# Questions for a Two-Helix Binder of a Dabb Family Protein

The target is a Dabb family protein from Bacteria.

Target sequence: MFIHNVYFWLAIGLDNEAIVAFEEGLESLCQSPPVKSGYYGTPADTHRDVVVNNYSYGMVLIFDDKAGQDAYQVGEVHQCFVAQHMSKWERVVVYDIQTQ

Starting binder sequence: SERERERRRLERRIRNFRQAIQEVKAYIEELKARRAAVLEALYNPAGDEDDPEREARLERELERIYEHLDFARELLAQLQQKLREAQEALAAL

Every structure and every binding outcome below is computed from modelled complexes of the two proteins; none has been measured.

## Asparagine in place of Glu23, leucine in place of Tyr27

Both positions lie on the binder's first helix. What happens if the two swaps are made together?

Prediction: this variant ranks worse than the starting design, which stays the best design so far. Glu23 rests on the target's Gln84, while Asn23 touches Ala83 instead. Tyr27 covers the target's Met86 and Ser87, and Leu27 keeps only Met86. A likely reason is that leucine, smaller than tyrosine and without its hydroxyl, covers less here. The swaps come as a pair, so neither can be blamed alone.

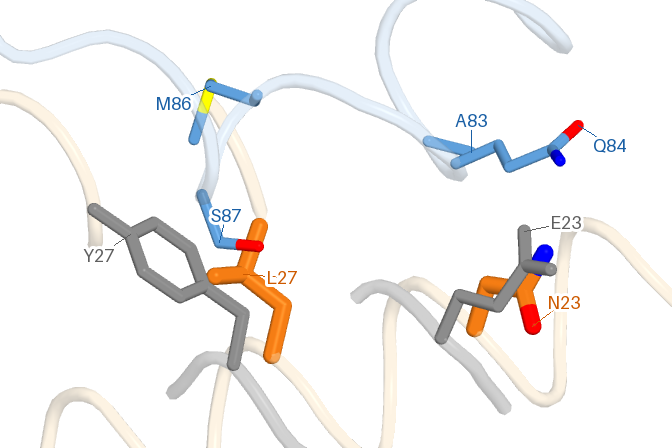
Leucine in place of Tyr27 and asparagine in place of Glu23, near the target's Ala83, Gln84, Met86 and Ser87; the old side chain is gray, the new one orange and the target's residues blue. In every panel, a dashed line is a polar contact in that particular model; only those that persist from model to model count as bonds in the text.

## Tyrosine in place of Ala72, arginine in place of Leu79

Now to the second helix, where Ala72 touches the target's Met86 and Leu79 touches its Gln79. Can this face take a large ring and a long charged chain?

Prediction: the variant falls far behind, and the best design so far is unchanged. The model doesn't settle on a trustworthy placement for either new side chain, so there are no new contacts to read. Perhaps the added bulk and charge don't fit where two small or greasy side chains did. Which swap does more of the harm is left open.

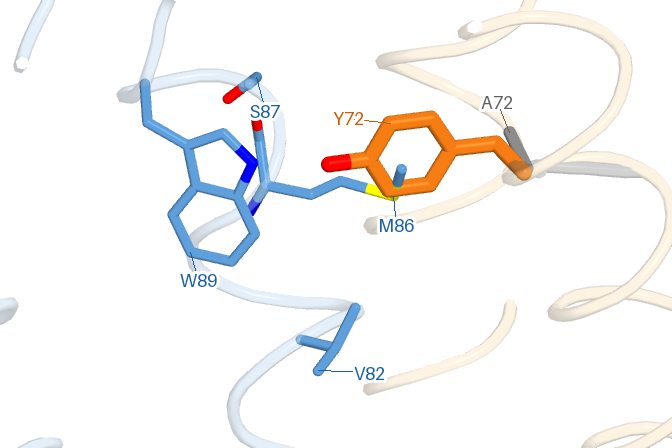
Tyrosine in place of Ala72, with the variant laid onto the earlier design's pose, near the target's Val82, Met86, Ser87 and Trp89.

## Isoleucine in place of Glu23

Back on the first helix, Glu23 carries a negative charge beside the target's Gln84. What if a greasy, uncharged side chain stands there?

Prediction: the variant comes out ahead and becomes the best design so far. Ile23 rests on Gln84 just as Glu23 did, and the binder's Ala20 loses its touch on the target's Cys80. The listed contacts therefore don't explain the gain. One plausible reading is that a charge has little to pair with at this spot, so a greasy side chain sits there more comfortably.

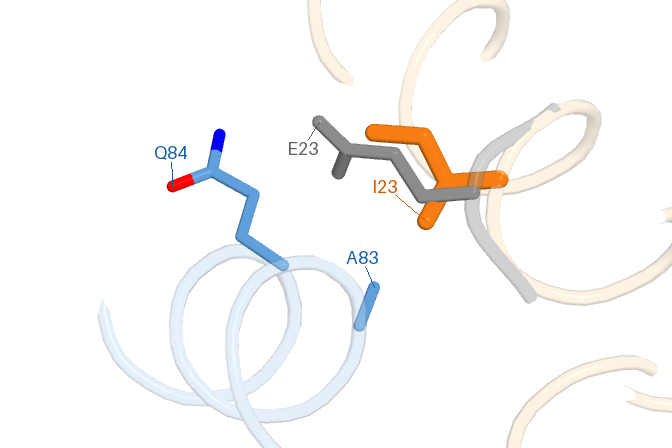
Isoleucine in place of Glu23, near the target's Ala83 and Gln84.

## Phenylalanine in place of Ile23

If a greasy side chain is accepted at position 23, does a larger, aromatic one do more?

Prediction: the two rank about level, and Ile23 stays in the best design so far. Phe23 still lies against the target's Gln84. Around it, Ala20 touches Cys80 again and Lys82 hydrogen-bonds to the backbone of Val74, while Ala72 loses Met86. Both side chains are greasy, which may be what counts here, with size mattering less.

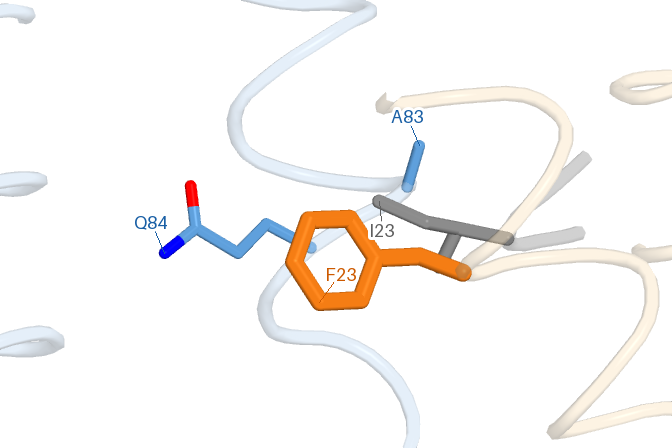
Phenylalanine in place of Ile23, near the target's Ala83 and Gln84.

## Phenylalanine in place of Leu79

Leu79, on the second helix, makes only light contact with the target's Gln79 and Ala83. Is there room for a bigger greasy side chain?

Prediction: predicted affinity falls sharply, and the leucine is kept. The model finds no reliable placement for Phe79, so its contacts can't be compared with the old ones. Since leucine and phenylalanine are both greasy, size or shape is the likelier problem, though that remains an inference.

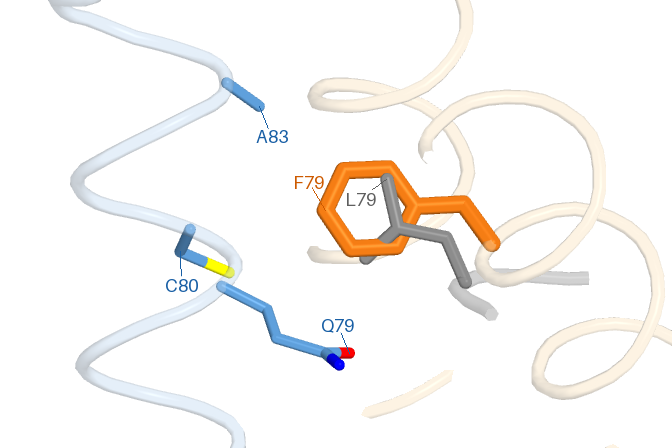
Phenylalanine in place of Leu79, near the target's Gln79, Cys80 and Ala83.

## Tyrosine in place of Phe17

Phe17 sits on the first helix with its ring against the target's Glu76. What does a single added hydroxyl do?

Prediction: the variant ranks better, and Tyr17 joins the best design so far. Its listed contact is the same as before, with the ring still resting on Glu76, so the contacts alone don't account for the rise. A fair guess is that tyrosine, which keeps the ring but adds a polar group, is better suited to a charged neighbor than phenylalanine is.

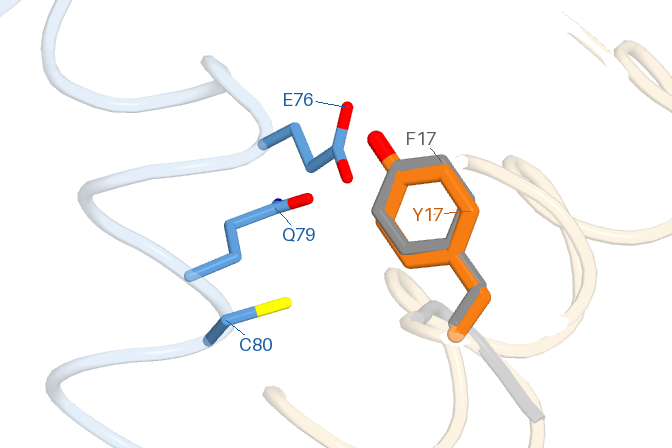
Tyrosine in place of Phe17, near the target's Glu76, Gln79 and Cys80.

## Lysine in place of Tyr17

Glu76 is negative and lysine is positive. Should lysine therefore beat tyrosine at position 17?

Prediction: it ranks far worse, and Tyr17 stays. Yet the modelled contacts look attractive on paper: Lys17 forms a salt bridge with the target's Glu76 and a hydrogen bond to its Gln79. What goes missing is the tyrosine ring against Glu76, along with the touch of the binder's Lys82 on Val74. The lesson may be that a broad aromatic surface is worth more here than a new pair of charges.

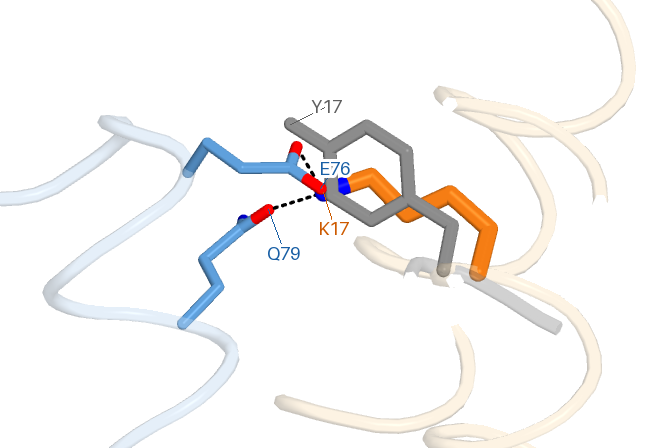
Lysine in place of Tyr17, near the target's Glu76 and Gln79.

## Tyrosine in place of Lys82

Lys82, on the second helix, lies against the target's Val74. Would an aromatic ring serve better at this spot?

Prediction: the variant comes out behind, so the lysine remains in the best design so far. Tyr82 turns to the target's Gln79 and gives up Val74, while the binder's Leu75 loses its own contact with Gln79. One inference is that the long, flexible lysine reaches Val74 in a way that the stiffer tyrosine doesn't.

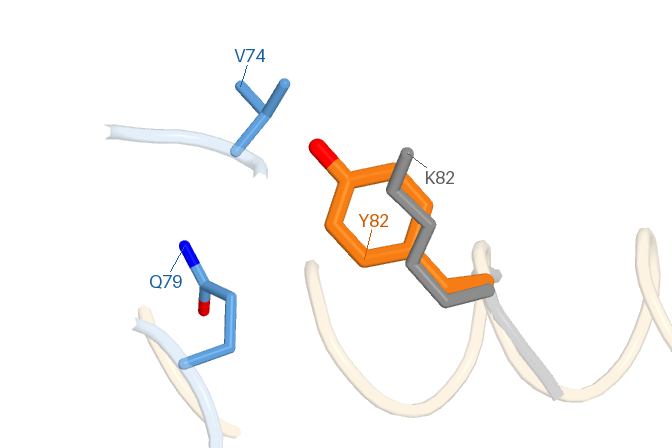
Tyrosine in place of Lys82, near the target's Val74 and Gln79.

## Leucine in place of Arg13

Arg13, on the first helix, both touches the target's Glu76 and forms a salt bridge with it. How much is that salt bridge worth?

Prediction: there is little to choose between the two, and Arg13 is kept. Leu13 still touches Glu76 but can't pair with its charge. Elsewhere, the binder's Arg12 forms a salt bridge with Glu76 and Arg64 forms one with Glu90, while Lys82 loses Val74. It may be that the contact both side chains share counts for about as much as the charge that is lost.

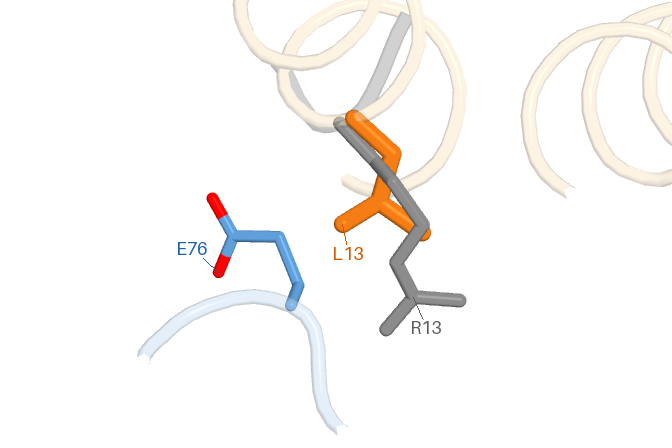
Leucine in place of Arg13, near the target's Glu76.

## Arginine in place of His68, phenylalanine in place of Leu75

Both residues are on the second helix. His68 lies against the target's Trp89, and Leu75 touches Gln79, Val82 and Ala83. What do a positive charge and a larger greasy ring bring together?

Prediction: predicted affinity rises, and both swaps enter the best design so far. Arg68 forms a salt bridge with the target's Glu90 and hydrogen-bonds to the backbone of Trp89 and Glu90. Phe75 touches the same three residues as Leu75 did. Nearby, Tyr17 gains contact and a hydrogen bond with Gln79, and Leu79 now rests on it too; Ala72 loses Met86, and Gln78 loses its hydrogen bond to Gln79. Opposite charges at Arg68 and Glu90 probably help, but the pair isn't separated.

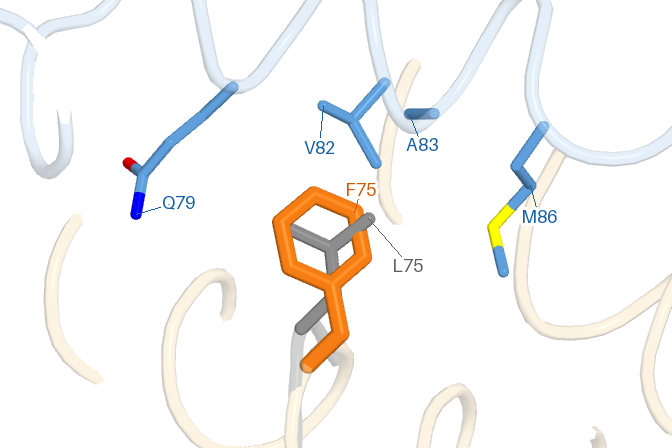
Phenylalanine in place of Leu75, near the target's Gln79, Val82, Ala83 and Met86.

## Glutamate in place of Tyr17, leucine in place of Phe75

Position 17 returns with a negative charge, while position 75 goes back to leucine. Can the design absorb both?

Prediction: the variant drops far behind, and neither swap is kept. Glu17 holds no lasting contact with the target, whereas Tyr17 reached both Glu76 and Gln79. Leu75 keeps all three of its partners. Gln78 regains its hydrogen bond to Gln79, but Leu79 loses Gln79 and Lys82 loses its touch on Val74. Like charges repel, so glutamate beside Glu76 is a reasonable suspect, though the swaps were made together.

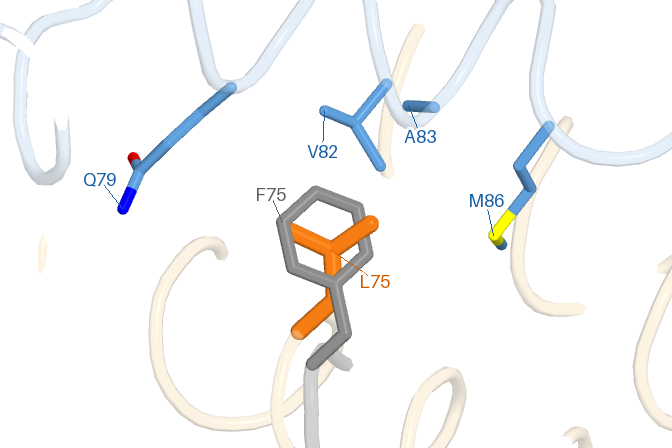
Leucine in place of Phe75, near the target's Gln79, Val82, Ala83 and Met86.

## Serine in place of Arg68, leucine in place of Phe75

Here leucine at 75 comes with a short, uncharged side chain at 68. What remains of the contacts near Glu90?

Prediction: again the variant ranks far worse, and the best design so far stands. Ser68 makes no lasting contact with the target, so the salt bridge to Glu90 and the hydrogen bonds to the backbone of Trp89 and Glu90 are gone. Leu75 touches Val82, Ala83 and Met86 but not Gln79, which Tyr17 loses as well. Val24 gains Met86, and Gln78 gains a hydrogen bond to Gln79. Serine is probably too short to replace arginine, but the two effects can't be told apart.

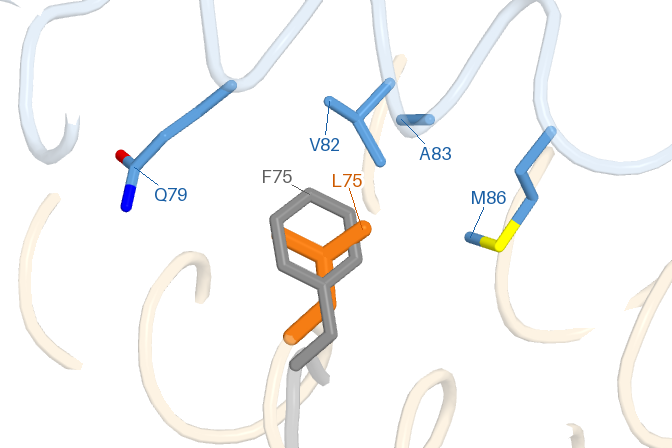
Leucine in place of Phe75, near the target's Gln79, Val82, Ala83 and Met86.

## Lysine in place of Tyr17, now alongside Arg68 and Phe75

The surroundings of position 17 have changed since lysine was first tried. Does the answer change with them?

Prediction: no, lysine still comes out far behind, and Tyr17 stays. Lys17 makes the same salt bridge with the target's Glu76 and hydrogen bond to Gln79 as before. The tyrosine ring's contacts with both residues are lost, and so are the contact and hydrogen bond that Lys82 makes with Val74. The earlier inference holds: charge doesn't seem to make up for the missing ring.

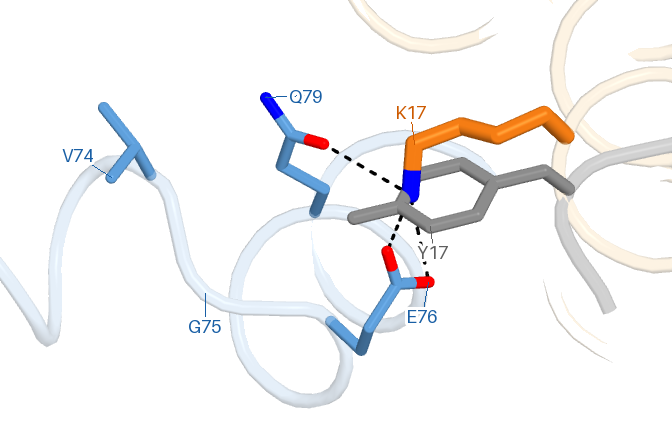
Lysine in place of Tyr17, near the target's Val74, Gly75, Glu76 and Gln79.

## Tyrosine in place of Phe75

A hydroxyl helped at position 17. Does it help at 75, on the second helix?

Prediction: the variant ranks worse, and Phe75 is kept. Tyr75 still touches the target's Gln79 and Val82, but it trades Ala83 for Met86, and Lys82 picks up a contact with Gln79. With greasy residues such as Val82 and Ala83 around it, the added polar group may simply be less welcome here than it is beside Glu76.

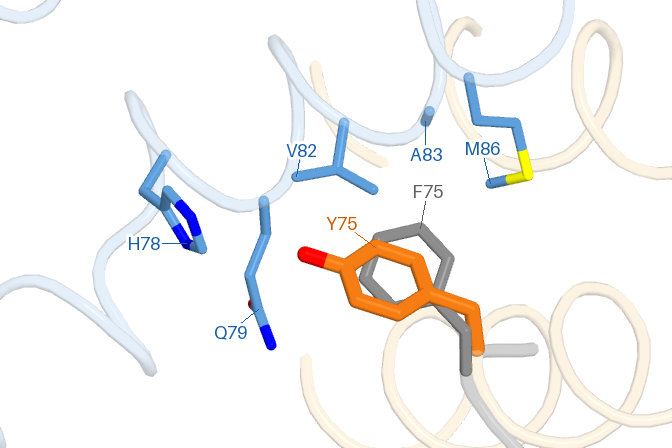
Tyrosine in place of Phe75, near the target's His78, Gln79, Val82, Ala83 and Met86.

## Tyrosine in place of Gln78

Gln78 only grazes the target's Gln79 from the second helix. Could a larger side chain make more of the position?

Prediction: predicted affinity falls by a wide margin, and Gln78 stays. Tyr78 does rest on the target's Gln79, and Phe75 gains Met86. But Tyr17 loses both its contact and its hydrogen bond with Gln79, and Leu79 loses its contact there too. A bulky ring may be crowding out neighbors that already shared this residue.

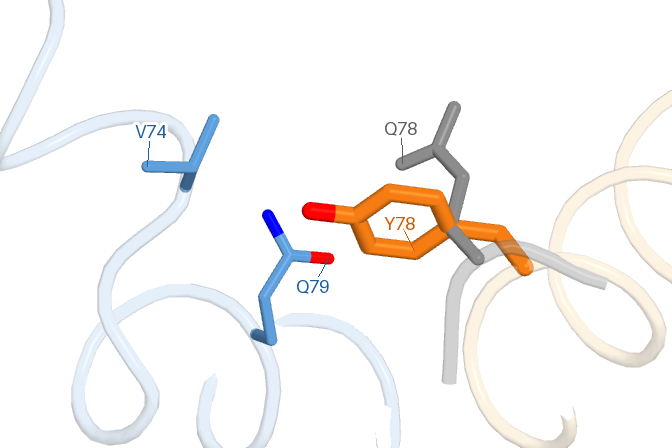
Tyrosine in place of Gln78, near the target's Val74 and Gln79.

## Methionine in place of Arg13

Leucine has already stood in for Arg13. What about methionine, which is longer and also uncharged?

Prediction: the result is about even, so Arg13 remains. Met13 still touches the target's Glu76 but has no salt bridge with it, and this time no new salt bridge appears elsewhere. That fits the idea that contact with Glu76 matters at least as much as charge at this position.

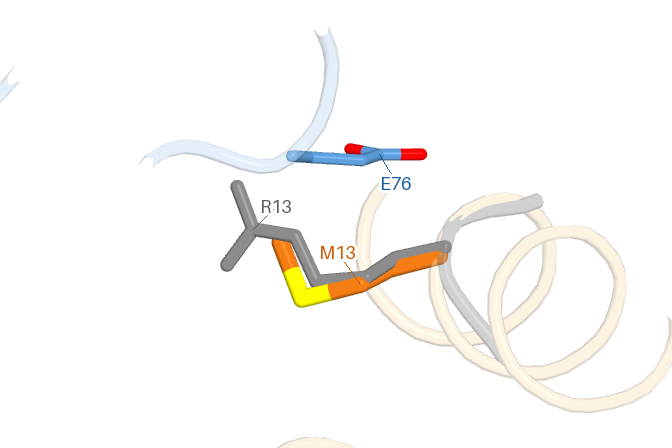
Methionine in place of Arg13, near the target's Glu76.

## Arginine in place of Glu2

Glu2 sits near the start of the first helix and makes no lasting contact with the target. Does reversing its charge matter?

Prediction: the variant is practically level with the best design so far, which is unchanged. Arg2 makes no lasting contact either. A side chain this far from the target probably has little to say about binding.

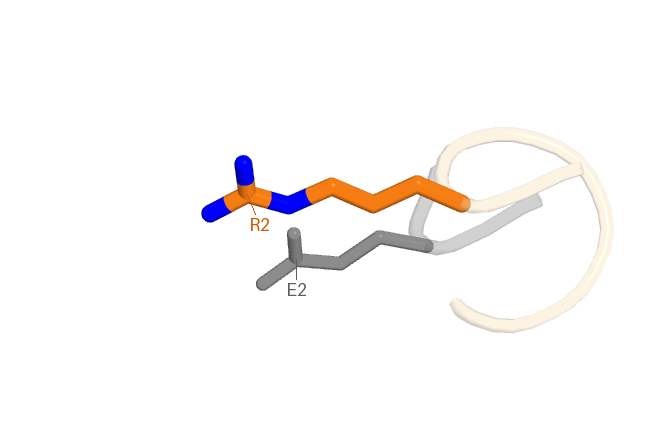
Arginine in place of Glu2, with no target residue close enough to be drawn.

## Isoleucine in place of Phe71, valine in place of Phe75

Two aromatic rings on the second helix give way to smaller greasy side chains. Is greasiness enough without the rings?

Prediction: the variant comes out behind, and both phenylalanines stay. Ile71 keeps the target's Met86 but loses Val82, while Val75 keeps Val82 and Ala83 but loses Gln79. Tyr17 gives up its contact and hydrogen bond with Gln79 and touches Cys80 instead. Ala72 gains Met86 and Lys82 gains Gln79. Smaller side chains probably cover less of the target, though the two swaps aren't separated.

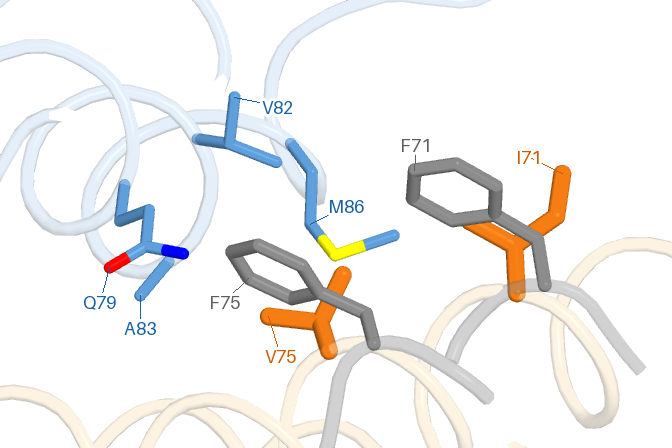
Valine in place of Phe75 and isoleucine in place of Phe71, near the target's Gln79, Val82, Ala83 and Met86.

## The design that stands at the end

The overall best design carries Tyr17, Ile23, Arg68 and Phe75, and it ranks far better than the starting design in the prediction.

Final binder sequence: SERERERRRLERRIRNYRQAIQIVKAYIEELKARRAAVLEALYNPAGDEDDPEREARLERELERIYERLDFAREFLAQLQQKLREAQEALAAL

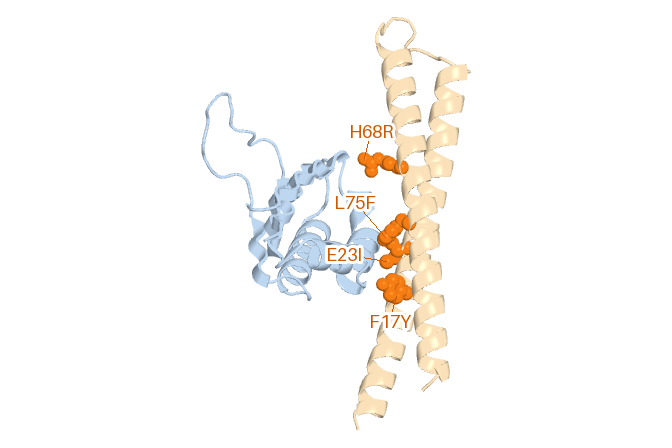
The whole final complex, with the target pale blue, the binder pale orange and the side chains that differ from the start shown as orange spheres.

## What this target wants from a binder

The predictions favor two helices laid along the target's helical stretch from Val74 to Ser87, with one arm reaching Trp89 and Glu90.

Position 17 is the clearest case. It wants an aromatic ring, and tyrosine ranks above phenylalanine. Lysine fails there twice despite its salt bridge, and glutamate fares badly in a paired variant. Position 75 favors phenylalanine over tyrosine beside Val82 and Ala83; leucine and valine were compared with it only alongside other swaps. Phe71 likely belongs to the same greasy patch, but it too was tested only in a pair.

Position 68 appears to want a long positive side chain for Glu90, though arginine arrived together with Phe75. Position 82 favors lysine over tyrosine, near Val74. Position 79 favors leucine over phenylalanine, and position 78 favors glutamine over tyrosine, so added bulk around the target's Gln79 is best avoided.

Position 23 prefers isoleucine to glutamate, with phenylalanine about as good. Position 13 is tolerant: arginine, leucine and methionine all touch Glu76 and rank about level. Tyr27 was changed only alongside position 23, so its own worth is unsettled.

The broader lesson is that an extra salt bridge or contact doesn't guarantee a better prediction. What a swap takes away, from its own position and from its neighbors, needs counting too.